# Maturing a Nanobody Against a DUF3331 Domain Protein, One Mutation at a Time

## The target and its site

The target is a DUF3331 domain-containing protein from *Burkholderia stagnalis*, and the sequence shown may be one domain of it. The binder is a nanobody of 124 residues. All structures and all binding outcomes described here were computed; none was measured in a laboratory.

Target sequence: MLNFTESPIGDARRSTRKRADRVISPLRPQLFVTILEAGDDALLIRWVESGRCHYGEQRWRLRAAARPGRCAISGQPIAPGEPVFRPVLRPAPVNGDEMIRPASVPRAGVTRDPCGTG

Starting nanobody sequence: QVQLQESGGGLEQAGDSLRLSCAASGLIFSNGYDGWFRQAPGKEREFVAYILRRFRFTYYTNSVKGRFTISRDNAKNTVYLQMNSLKPEDTAVYYCARGDTYGAPTSPEGAAYWGQGTQVTVSS

Predicted structure:
């Protein structure tokens, strides 16, 4: 008599099908960045950089950039004073000086863009 | 076409408060910033504050930190600058600005749209 109709492997094990797309960083070919979550003032980042560091989940927060650099997602330049996401963990992680521009964070939803006169 | 209109400027005494408004007409990019700049007579236009649209983040030039607050009312498509503890050196024409992207929000060259300006004068 077969009394177990539910799979013991239920839906709790489907995390891989929901992962956000990883990005091969334009900064270095061995760097892969995934935005796991995007809130209104913080990101949860997966950072995989062979030969340097590996963070499965890392919280990044908005700060004014302290120095020039380039966005880890888009490669676009960053000047001091610009808004950037950066790691906030203490002590400083190996990637503590890395930055992500807010414009490089994919939108959670679609909003209407300016047309003005159309 | 986006049009920006500042209001709320005037003559104040040092120590007073004043709130500027920037009403926008037309549609806006959800992914950008709103900012305030000011220009005193004979000086270049300088950054005062910005607020990001999608993200909860504000930033201020050092001389106004703790005294000025930028905020936004999305329902009214309006950005505010609350100016407390005014000083004579705050005397300037204040311009609101809007950027379509987050690049260079502290630079006048980064803005896509400008208001016509509102005069703020602070006497000692």
């Amino acid at each position: 008599m077969l009394n177990f109709t539910e799979s013991p492997i239920g839906d709790a094990r489907r995390s891989t099908r929901k992962r956000a797309d990883r990005v091969i960083s334009p900064l270095r070919p061995q760097l892969f960045v995934t935005i796991l979550e995007a809130g209104d003032d913080a990101l949860l980042i997966r950072w995989v950089e062979s030969g340097r560091c590996h963070y499965g989940e890392q919280r990044w927060r908005l700060r004014a950039a302290a120095r020039p650099g380039r966005c880890a997602i888009s490669g676009q330049p960053i000047a001091p004073g610009e808004p950037v996401f950066r790691p906030v963990l203490r002590p400083a992680p190996v990637n503590g000086d890395e930055m992500i521009r807010p414009a490089s964070v994919p939108r959670a939803g679609v909003t209407r863009d300016p047309c003005g006169t159309g | 076409q986006v049009q920006l209109q500042e209001s709320g400027g005037g003559l104040e005494q040092a120590g007073d408060s004043l709130r500027l408004s920037c009403a926008a007409s037309g549609l806006i990019f959800s992914n950008g910033y709103d900012g305030w700049f000011r220009q005193a007579p004979g000086k270049e236009r300088e950054f005062v504050a910005y607020i990001l649209r999608r993200f909860r983040f504000t930033y201020y030039t050092n001389s106004v930190k703790g005294r000025f607050t930028i905020s936004r009312d999305n329902a009214k498509n309006t950005v505010y600058l609350q100016m407390n503890s005014l000083k004579p050196e705050d005397t300037a024409v204040y311009y609101c600005a809007r950027g379509d992207t987050y690049g260079a929000p502290t630079s006048p060259e980064g803005a896509a749209y400008w208001g016509q300006g509102t005069q703020v004068t602070v006497s000692s």

Residues are numbered sequentially along each chain as shown, so the nanobody numbers do not follow an antibody numbering scheme.

The modelled site on the target combined three kinds of surface. There was a greasy part made by L62, P83, F85, P102 and V105. There was an acidic part, with D40 and D41 in one loop and E82 on a strand. There were also two basic residues, R101 and R107. The binder met this surface mostly with CDR2. Its F55 and F57 lay against the greasy part, its R56 formed a salt bridge with D40, and its R54 and Y50 hydrogen-bonded to target backbone. CDR3 added Y102 against P102 and A103, and P105 against E82 and P83.

Each design below was compared with the template, meaning the best design up to that point. A mutation entered the template only if its design came out ahead.

## F57I

F57 in the binder's CDR2 lay against the target's L62, R63 and P83. Isoleucine is also greasy, but it is branched and has no aromatic ring.

The design came out far behind the template in the prediction, and F57 was kept. The model could not place I57 reliably, so its contacts are unknown. The likely reason is the loss of the flat ring that had covered L62 and P83.

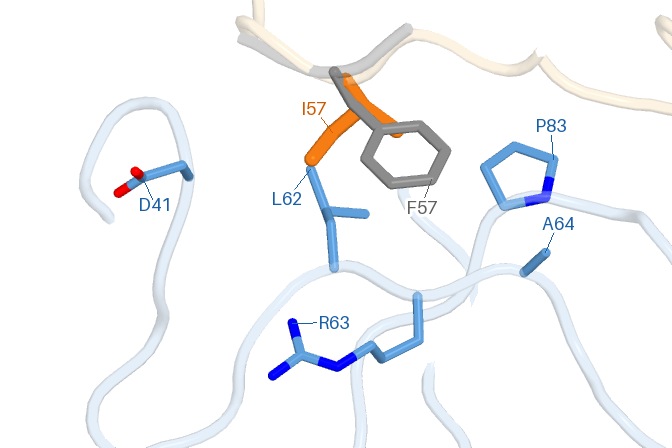
F57I beside the target's D41, L62, R63, A64 and P83, with the old side chain in gray, the new one in orange and the target's residues in blue; the variant is laid onto the earlier design's pose. Here and below, any dashes link polar atoms that lie close in one sampled model; a bond that most other predictions lack is treated as absent in the text.

## Y102K

Y102 in CDR3 rested on the target's P102 and A103. Lysine replaced its ring with a flexible, positively charged chain.

This design came out ahead in the prediction, so K102 joined the template. The binder shifted in its modelled pose. K102 itself made only slight contact with the target's R101, while the neighboring T101 gained a hydrogen bond from its backbone to R101 and a contact with A103. The gain may therefore have come from the resettled loop rather than from the lysine side chain.

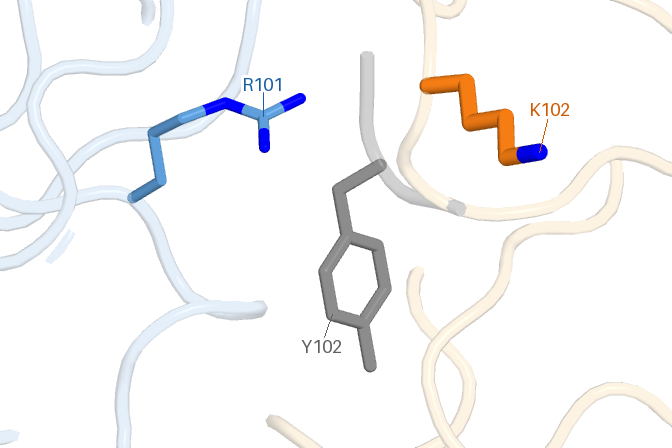
Y102K near the target's R101, with the old binder laid onto the new pose.

## F55W

F55 in CDR2 sat among the target's D40, L62, F85, P102 and V105. Tryptophan is aromatic too, but larger.

In the prediction the design came out behind, and F55 stayed. W55 kept every one of the old contacts and added L43. Elsewhere, K102 gained a backbone hydrogen bond to R101, but T101 lost its contact with A103. More contact did not mean better predicted binding here; the extra bulk may have cost more than it returned.

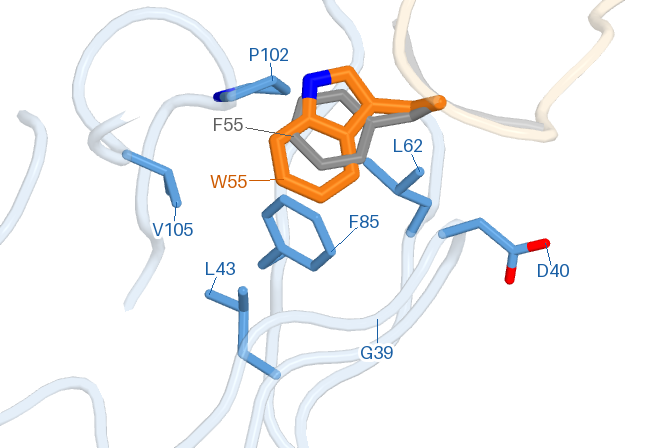
F55W among the target's G39, D40, L43, L62, F85, P102 and V105.

## R56N, K102R and T106Q

Three mutations came together. R56 formed a salt bridge with the target's D40 and D41 and also paired with D40 backbone to backbone. K102 lightly touched R101, and T106 lay against G81. Asparagine is neutral, arginine keeps the positive charge of lysine, and glutamine is longer and more polar than threonine.

The trio came out behind the template, which was left unchanged. N56 kept the backbone pairing but lost the salt bridge. R102 gained a backbone hydrogen bond to R101, and the Q106 side chain hydrogen-bonded to the backbone of P80. The missing charge opposite two aspartates is a plausible cause, though no design separated the three mutations.

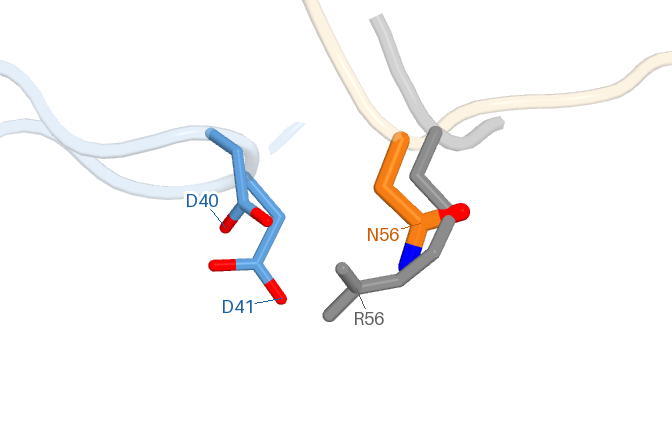
R56N beside the target's D40 and D41.

## T106D

T106 in CDR3 lay against the target's G81, next to E82. Aspartate is similar in size to threonine but carries a negative charge.

The prediction put this design far behind, and T106 remained. D106 had no reliable modelled position. A likely reason is repulsion, since the mutation brought a negative charge into the neighborhood of the target's E82.

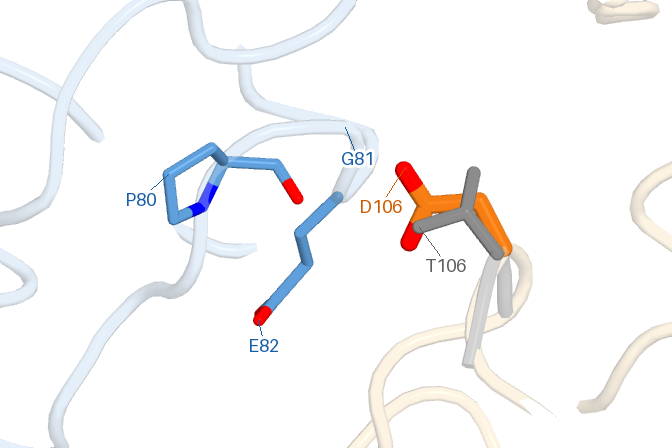
T106D near the target's P80, G81 and E82, with the variant laid onto the earlier design's pose.

## F57T

In the current template, F57 covered the target's L62, R63, A64 and P83. Threonine is much smaller and partly polar.

The design fell far behind in the prediction, so the phenylalanine was retained. T57 could not be placed with confidence. Threonine has too little greasy surface to replace the ring, which probably left L62 and P83 poorly covered.

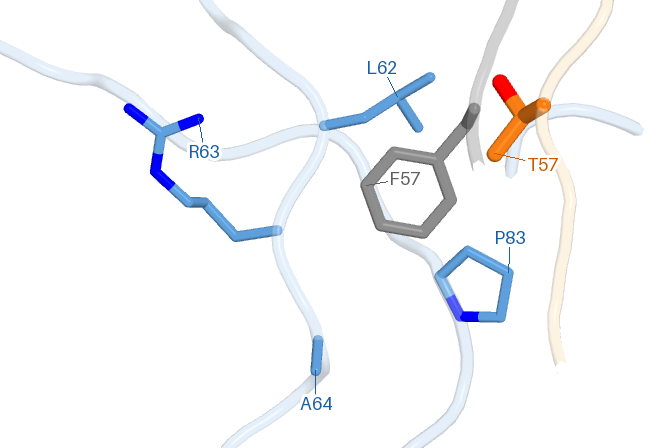
F57T facing the target's L62, R63, A64 and P83.

## R54S, F55L and Y59W

This design changed three CDR2 residues. The R54 side chain hydrogen-bonded to the backbone of the target's V105 and P106, although it also sat close to the like-charged R107. F55 lay among D40, L62, F85, P102 and V105, and Y59 rested on A64. Serine is short and neutral, leucine is greasy but not aromatic, and tryptophan is bulkier than tyrosine.

It came out far behind, and none of the three was carried forward. The model gave no trustworthy position for any of the new side chains. Serine is too short to reach as arginine does, and leucine has no ring, so either change could have hurt. The design cannot say which mattered.

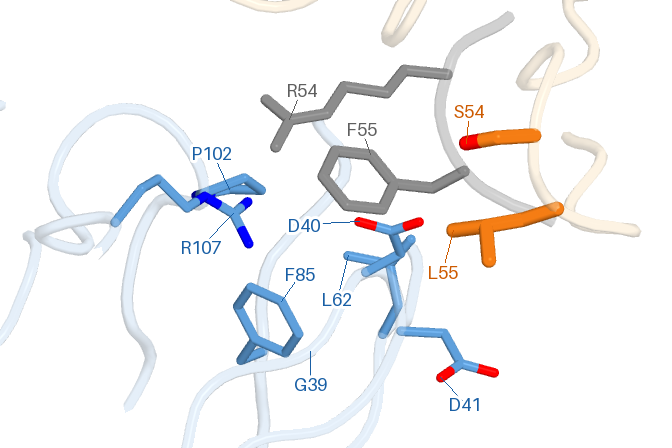
R54S and F55L near the target's G39, D40, D41, L62, F85, P102 and R107.

## N31F, F55W and T106F

N31 in CDR1 only grazed the target's A103 and R107. F55 filled its place in the greasy part of the site, and T106 lay against G81. All three mutations put a large aromatic side chain at these positions.

The result was far behind the template, which did not change. F31 found no lasting contact with the target. W55 again added L43 to the old contacts, and F106 spread over P80, G81 and E82. F55W had already come out behind by itself, but by less, so the rest of the deficit presumably lay with the other two mutations or with the combination.

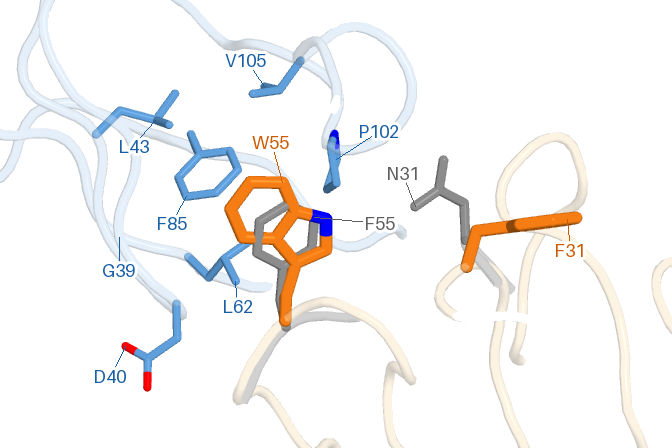
N31F and F55W with the target's G39, D40, L43, L62, F85, P102 and V105.

## Y50M

The Y50 side chain in CDR2 hydrogen-bonded to the backbone of the target's G81 and also rested on P83. Methionine is greasy and flexible but cannot make that hydrogen bond through its side chain.

The design came out behind in the prediction, and Y50 stayed. M50 kept the contact with P83 and lost the bond to G81, which is the likeliest reason. In CDR3, K102 gained a backbone hydrogen bond to R101 while T101 let go of A103.

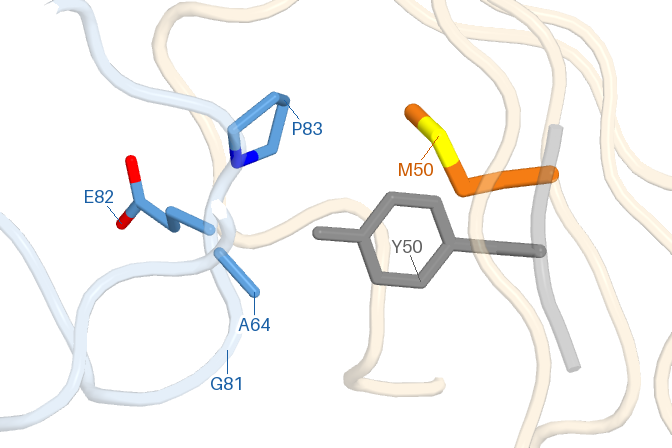
Y50M beside the target's A64, G81, E82 and P83.

## Y50R, F57L and P105A

Here Y50, with its bond to G81 and contact with P83, became a charged arginine. F57, which covered L62, R63, A64 and P83, became leucine. P105 in CDR3, which lay against E82 and P83, became the smaller alanine.

Far behind was the verdict, and the template stood. None of the three new side chains could be placed reliably. Losing the ring at 57 fits the outcomes of the earlier mutations there, but this design does not isolate it from the other two.

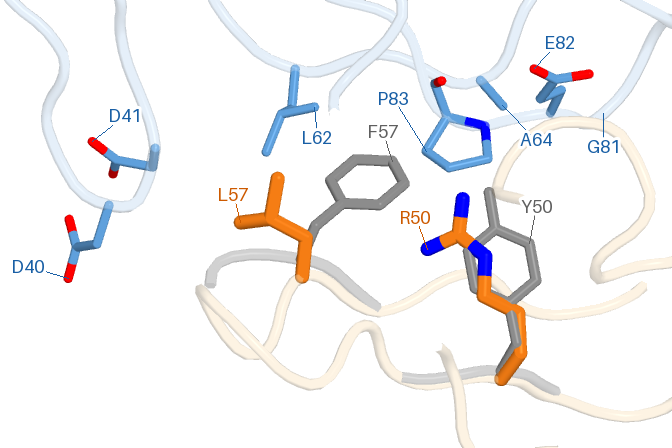
Y50R and F57L near the target's D40, D41, L62, A64, G81, E82 and P83, with the variant laid onto the earlier design's pose.

## T101I

T101 in CDR3 hydrogen-bonded through its backbone to the target's R101 and touched A103. Isoleucine is larger and entirely greasy.

This design came out ahead in the prediction, and I101 entered the template. I101 touched both P102 and A103, while the backbone hydrogen bond to R101 passed to K102. P105 lost its contact with E82. With contacts both gained and lost, the model does not clearly explain the improvement.

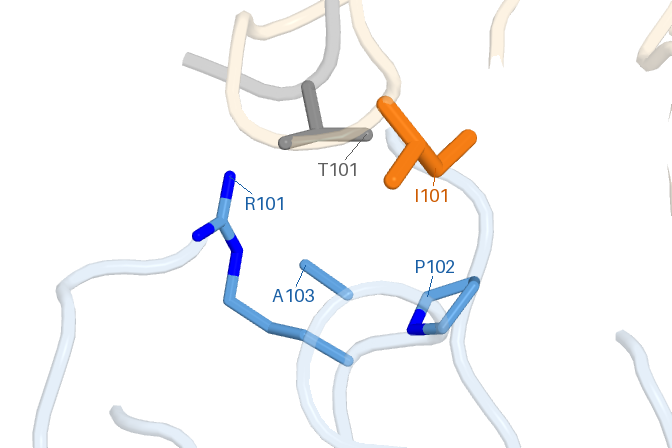
T101I near the target's R101, P102 and A103.

## N31Y

N31 made only slight contact with the target's P102. Tyrosine brought a large aromatic ring with a hydroxyl group.

The design came out behind, and N31 was kept. Y31 did gain a contact, with R107. But R54 lost its hydrogen bonds to the backbone of V105 and P106 and made one to the backbone of G39 instead. The large new ring may have disturbed this more valuable neighbor.

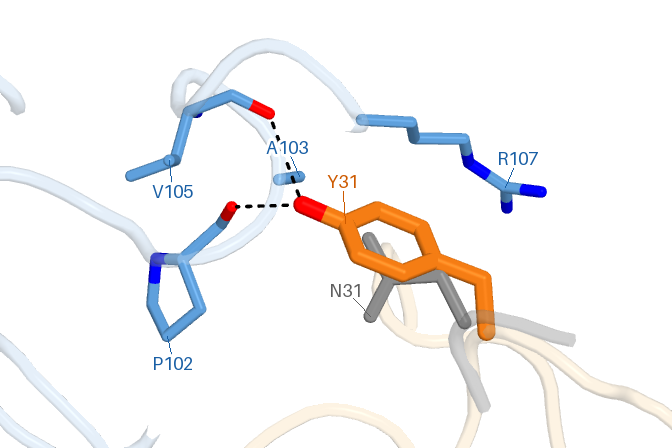
N31Y beside the target's P102, A103, V105 and R107.

## A104S, T106V and S107R

Three neighboring CDR3 residues changed together. A104 touched the target's E82, T106 lay against G81, and S107 had no lasting contact. Serine added a hydroxyl, valine exchanged threonine's hydroxyl for a methyl group, and arginine added length and positive charge.

Together they came out ahead in the prediction, and all three joined the template. S104 kept its contact with E82 and gained a hydrogen bond to it. V106 still lay against G81, and R107 only brushed the target's A79. The new bond to E82 is the clearest gain, but the credit cannot be divided among the three.

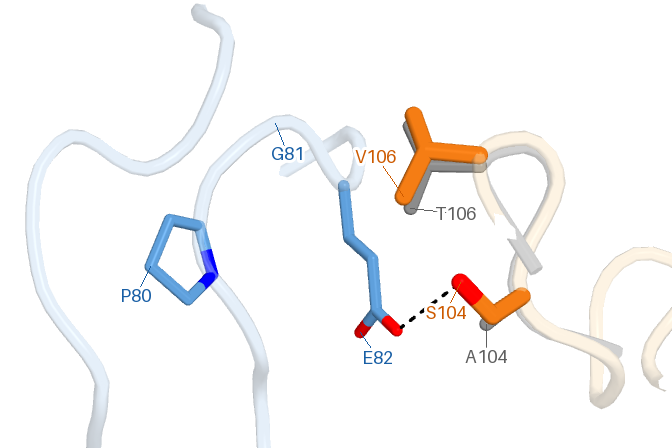
A104S and T106V near the target's P80, G81 and E82.

## F57Y

F57 still covered the target's L62, R63, A64 and P83. Tyrosine keeps the aromatic ring and adds one hydroxyl group.

Even so, the design came out far behind, and F57 was retained. The pose shifted, leaving Y57 in contact with L62 alone. R54 lost its hydrogen bonds to V105 and P106, and F55 lost F85. New contacts from I101 to P83 and from K102 to A103 did not make up for this. The added polar group probably suited this greasy spot poorly.

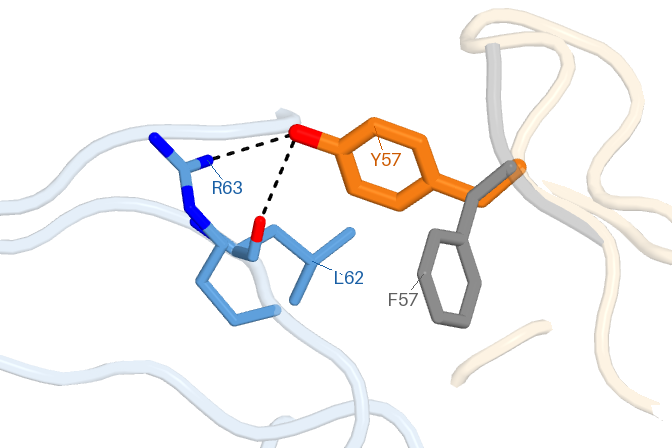
F57Y beside the target's L62 and R63, with the old binder laid onto the new pose.

## F57H

Histidine at position 57 has a smaller ring than phenylalanine and is much more polar. The residue it replaced had the same four target contacts as before.

This design also landed far behind in the prediction, and the template was unchanged. The pose moved again, and H57 only skimmed L62. R54 exchanged its hydrogen bonds to V105 and P106 for a salt bridge with D40, F55 lost F85 but met D41, and I101 reached L62. As with tyrosine, polarity is the probable problem.

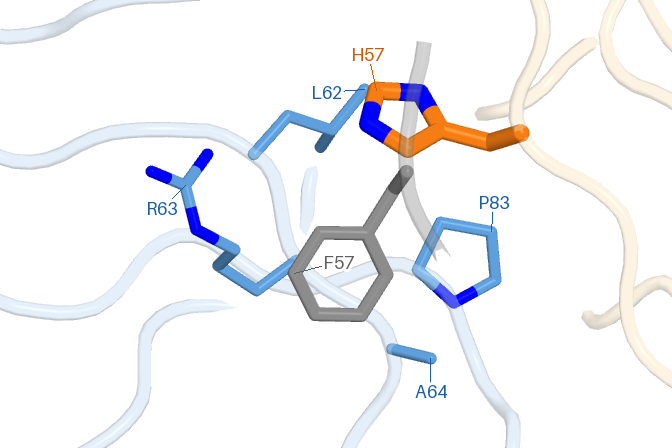
F57H facing the target's L62, R63, A64 and P83.

## I101S

I101 rested on the target's P102 and A103. Serine is small and polar.

The two designs came out level in the prediction, so I101 stayed in the template. S101 kept A103 and gave up P102, which suggests that the contact with P102 contributed little.

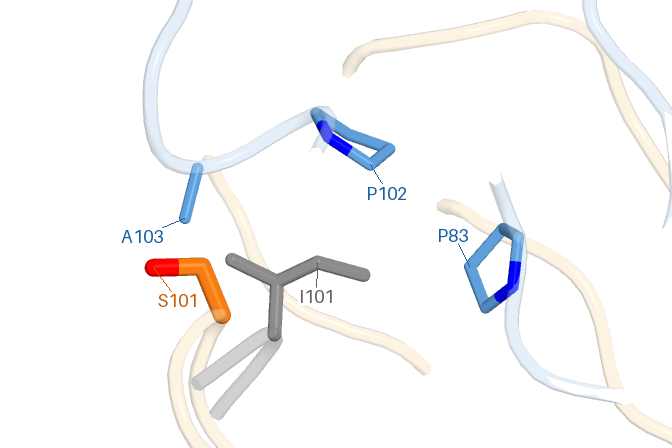
I101S near the target's P83, P102 and A103.

## The best design

The best design carried Y102K, T101I, A104S, T106V and S107R, and it came out far ahead of the starting nanobody in the prediction. All five changes lay in CDR3, while the CDR2 residues at the interface were untouched.

Final nanobody sequence: QVQLQESGGGLEQAGDSLRLSCAASGLIFSNGYDGWFRQAPGKEREFVAYILRRFRFTYYTNSVKGRFTISRDNAKNTVYLQMNSLKPEDTAVYYCARGDIKGSPVRPEGAAYWGQGTQVTVSS

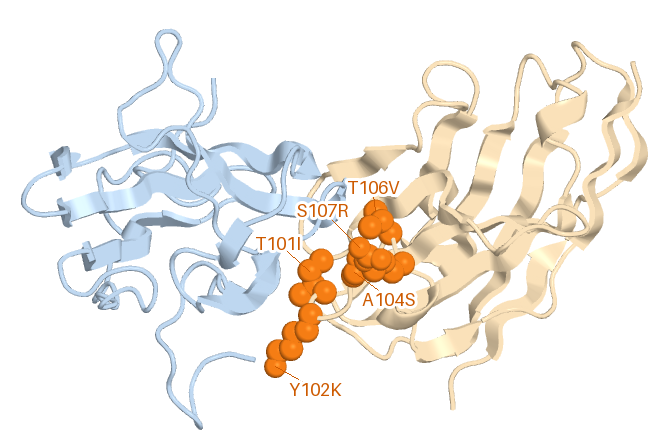
The whole final complex, with the target in pale blue, the binder in pale orange, and the side chains that differ from the start as orange spheres.

## What this target wants from a binder

The predictions favored a greasy, aromatic center in CDR2. Position 57 was the strictest. Isoleucine, threonine, tyrosine and histidine each came out far behind phenylalanine, so the place facing L62, R63, A64 and P83 seemed to need a ring without added polarity. Position 55 also favored phenylalanine: tryptophan touched more of the target yet came out behind, and leucine was tried only alongside other mutations.

Around that center, polar partners mattered. At position 50, tyrosine was favored over methionine, probably for its hydrogen bond to the backbone of G81. A positive charge at position 56 suited D40 and D41, and an arginine at 54 suited the backbone of V105 and P106. Evidence for these two is weaker, because both were replaced only in combinations.

CDR3 had more room for change. Lysine was favored over tyrosine at 102. At 101, isoleucine was favored over threonine, but serine did equally well, so greasiness was not essential there. Serine at 104, valine at 106 and arginine at 107 were favored as a set, with the hydrogen bond from S104 to E82 the most visible gain. Aspartate at 106 is best avoided, as is any other negative charge near E82 by the same reasoning. In CDR1, the small N31 was favored over tyrosine.

The broader lesson is that contacts are not a score. W55 and Y31 both gained contacts and still came out behind, so a new mutation should be judged by what it does to its neighbors as well as by what it touches.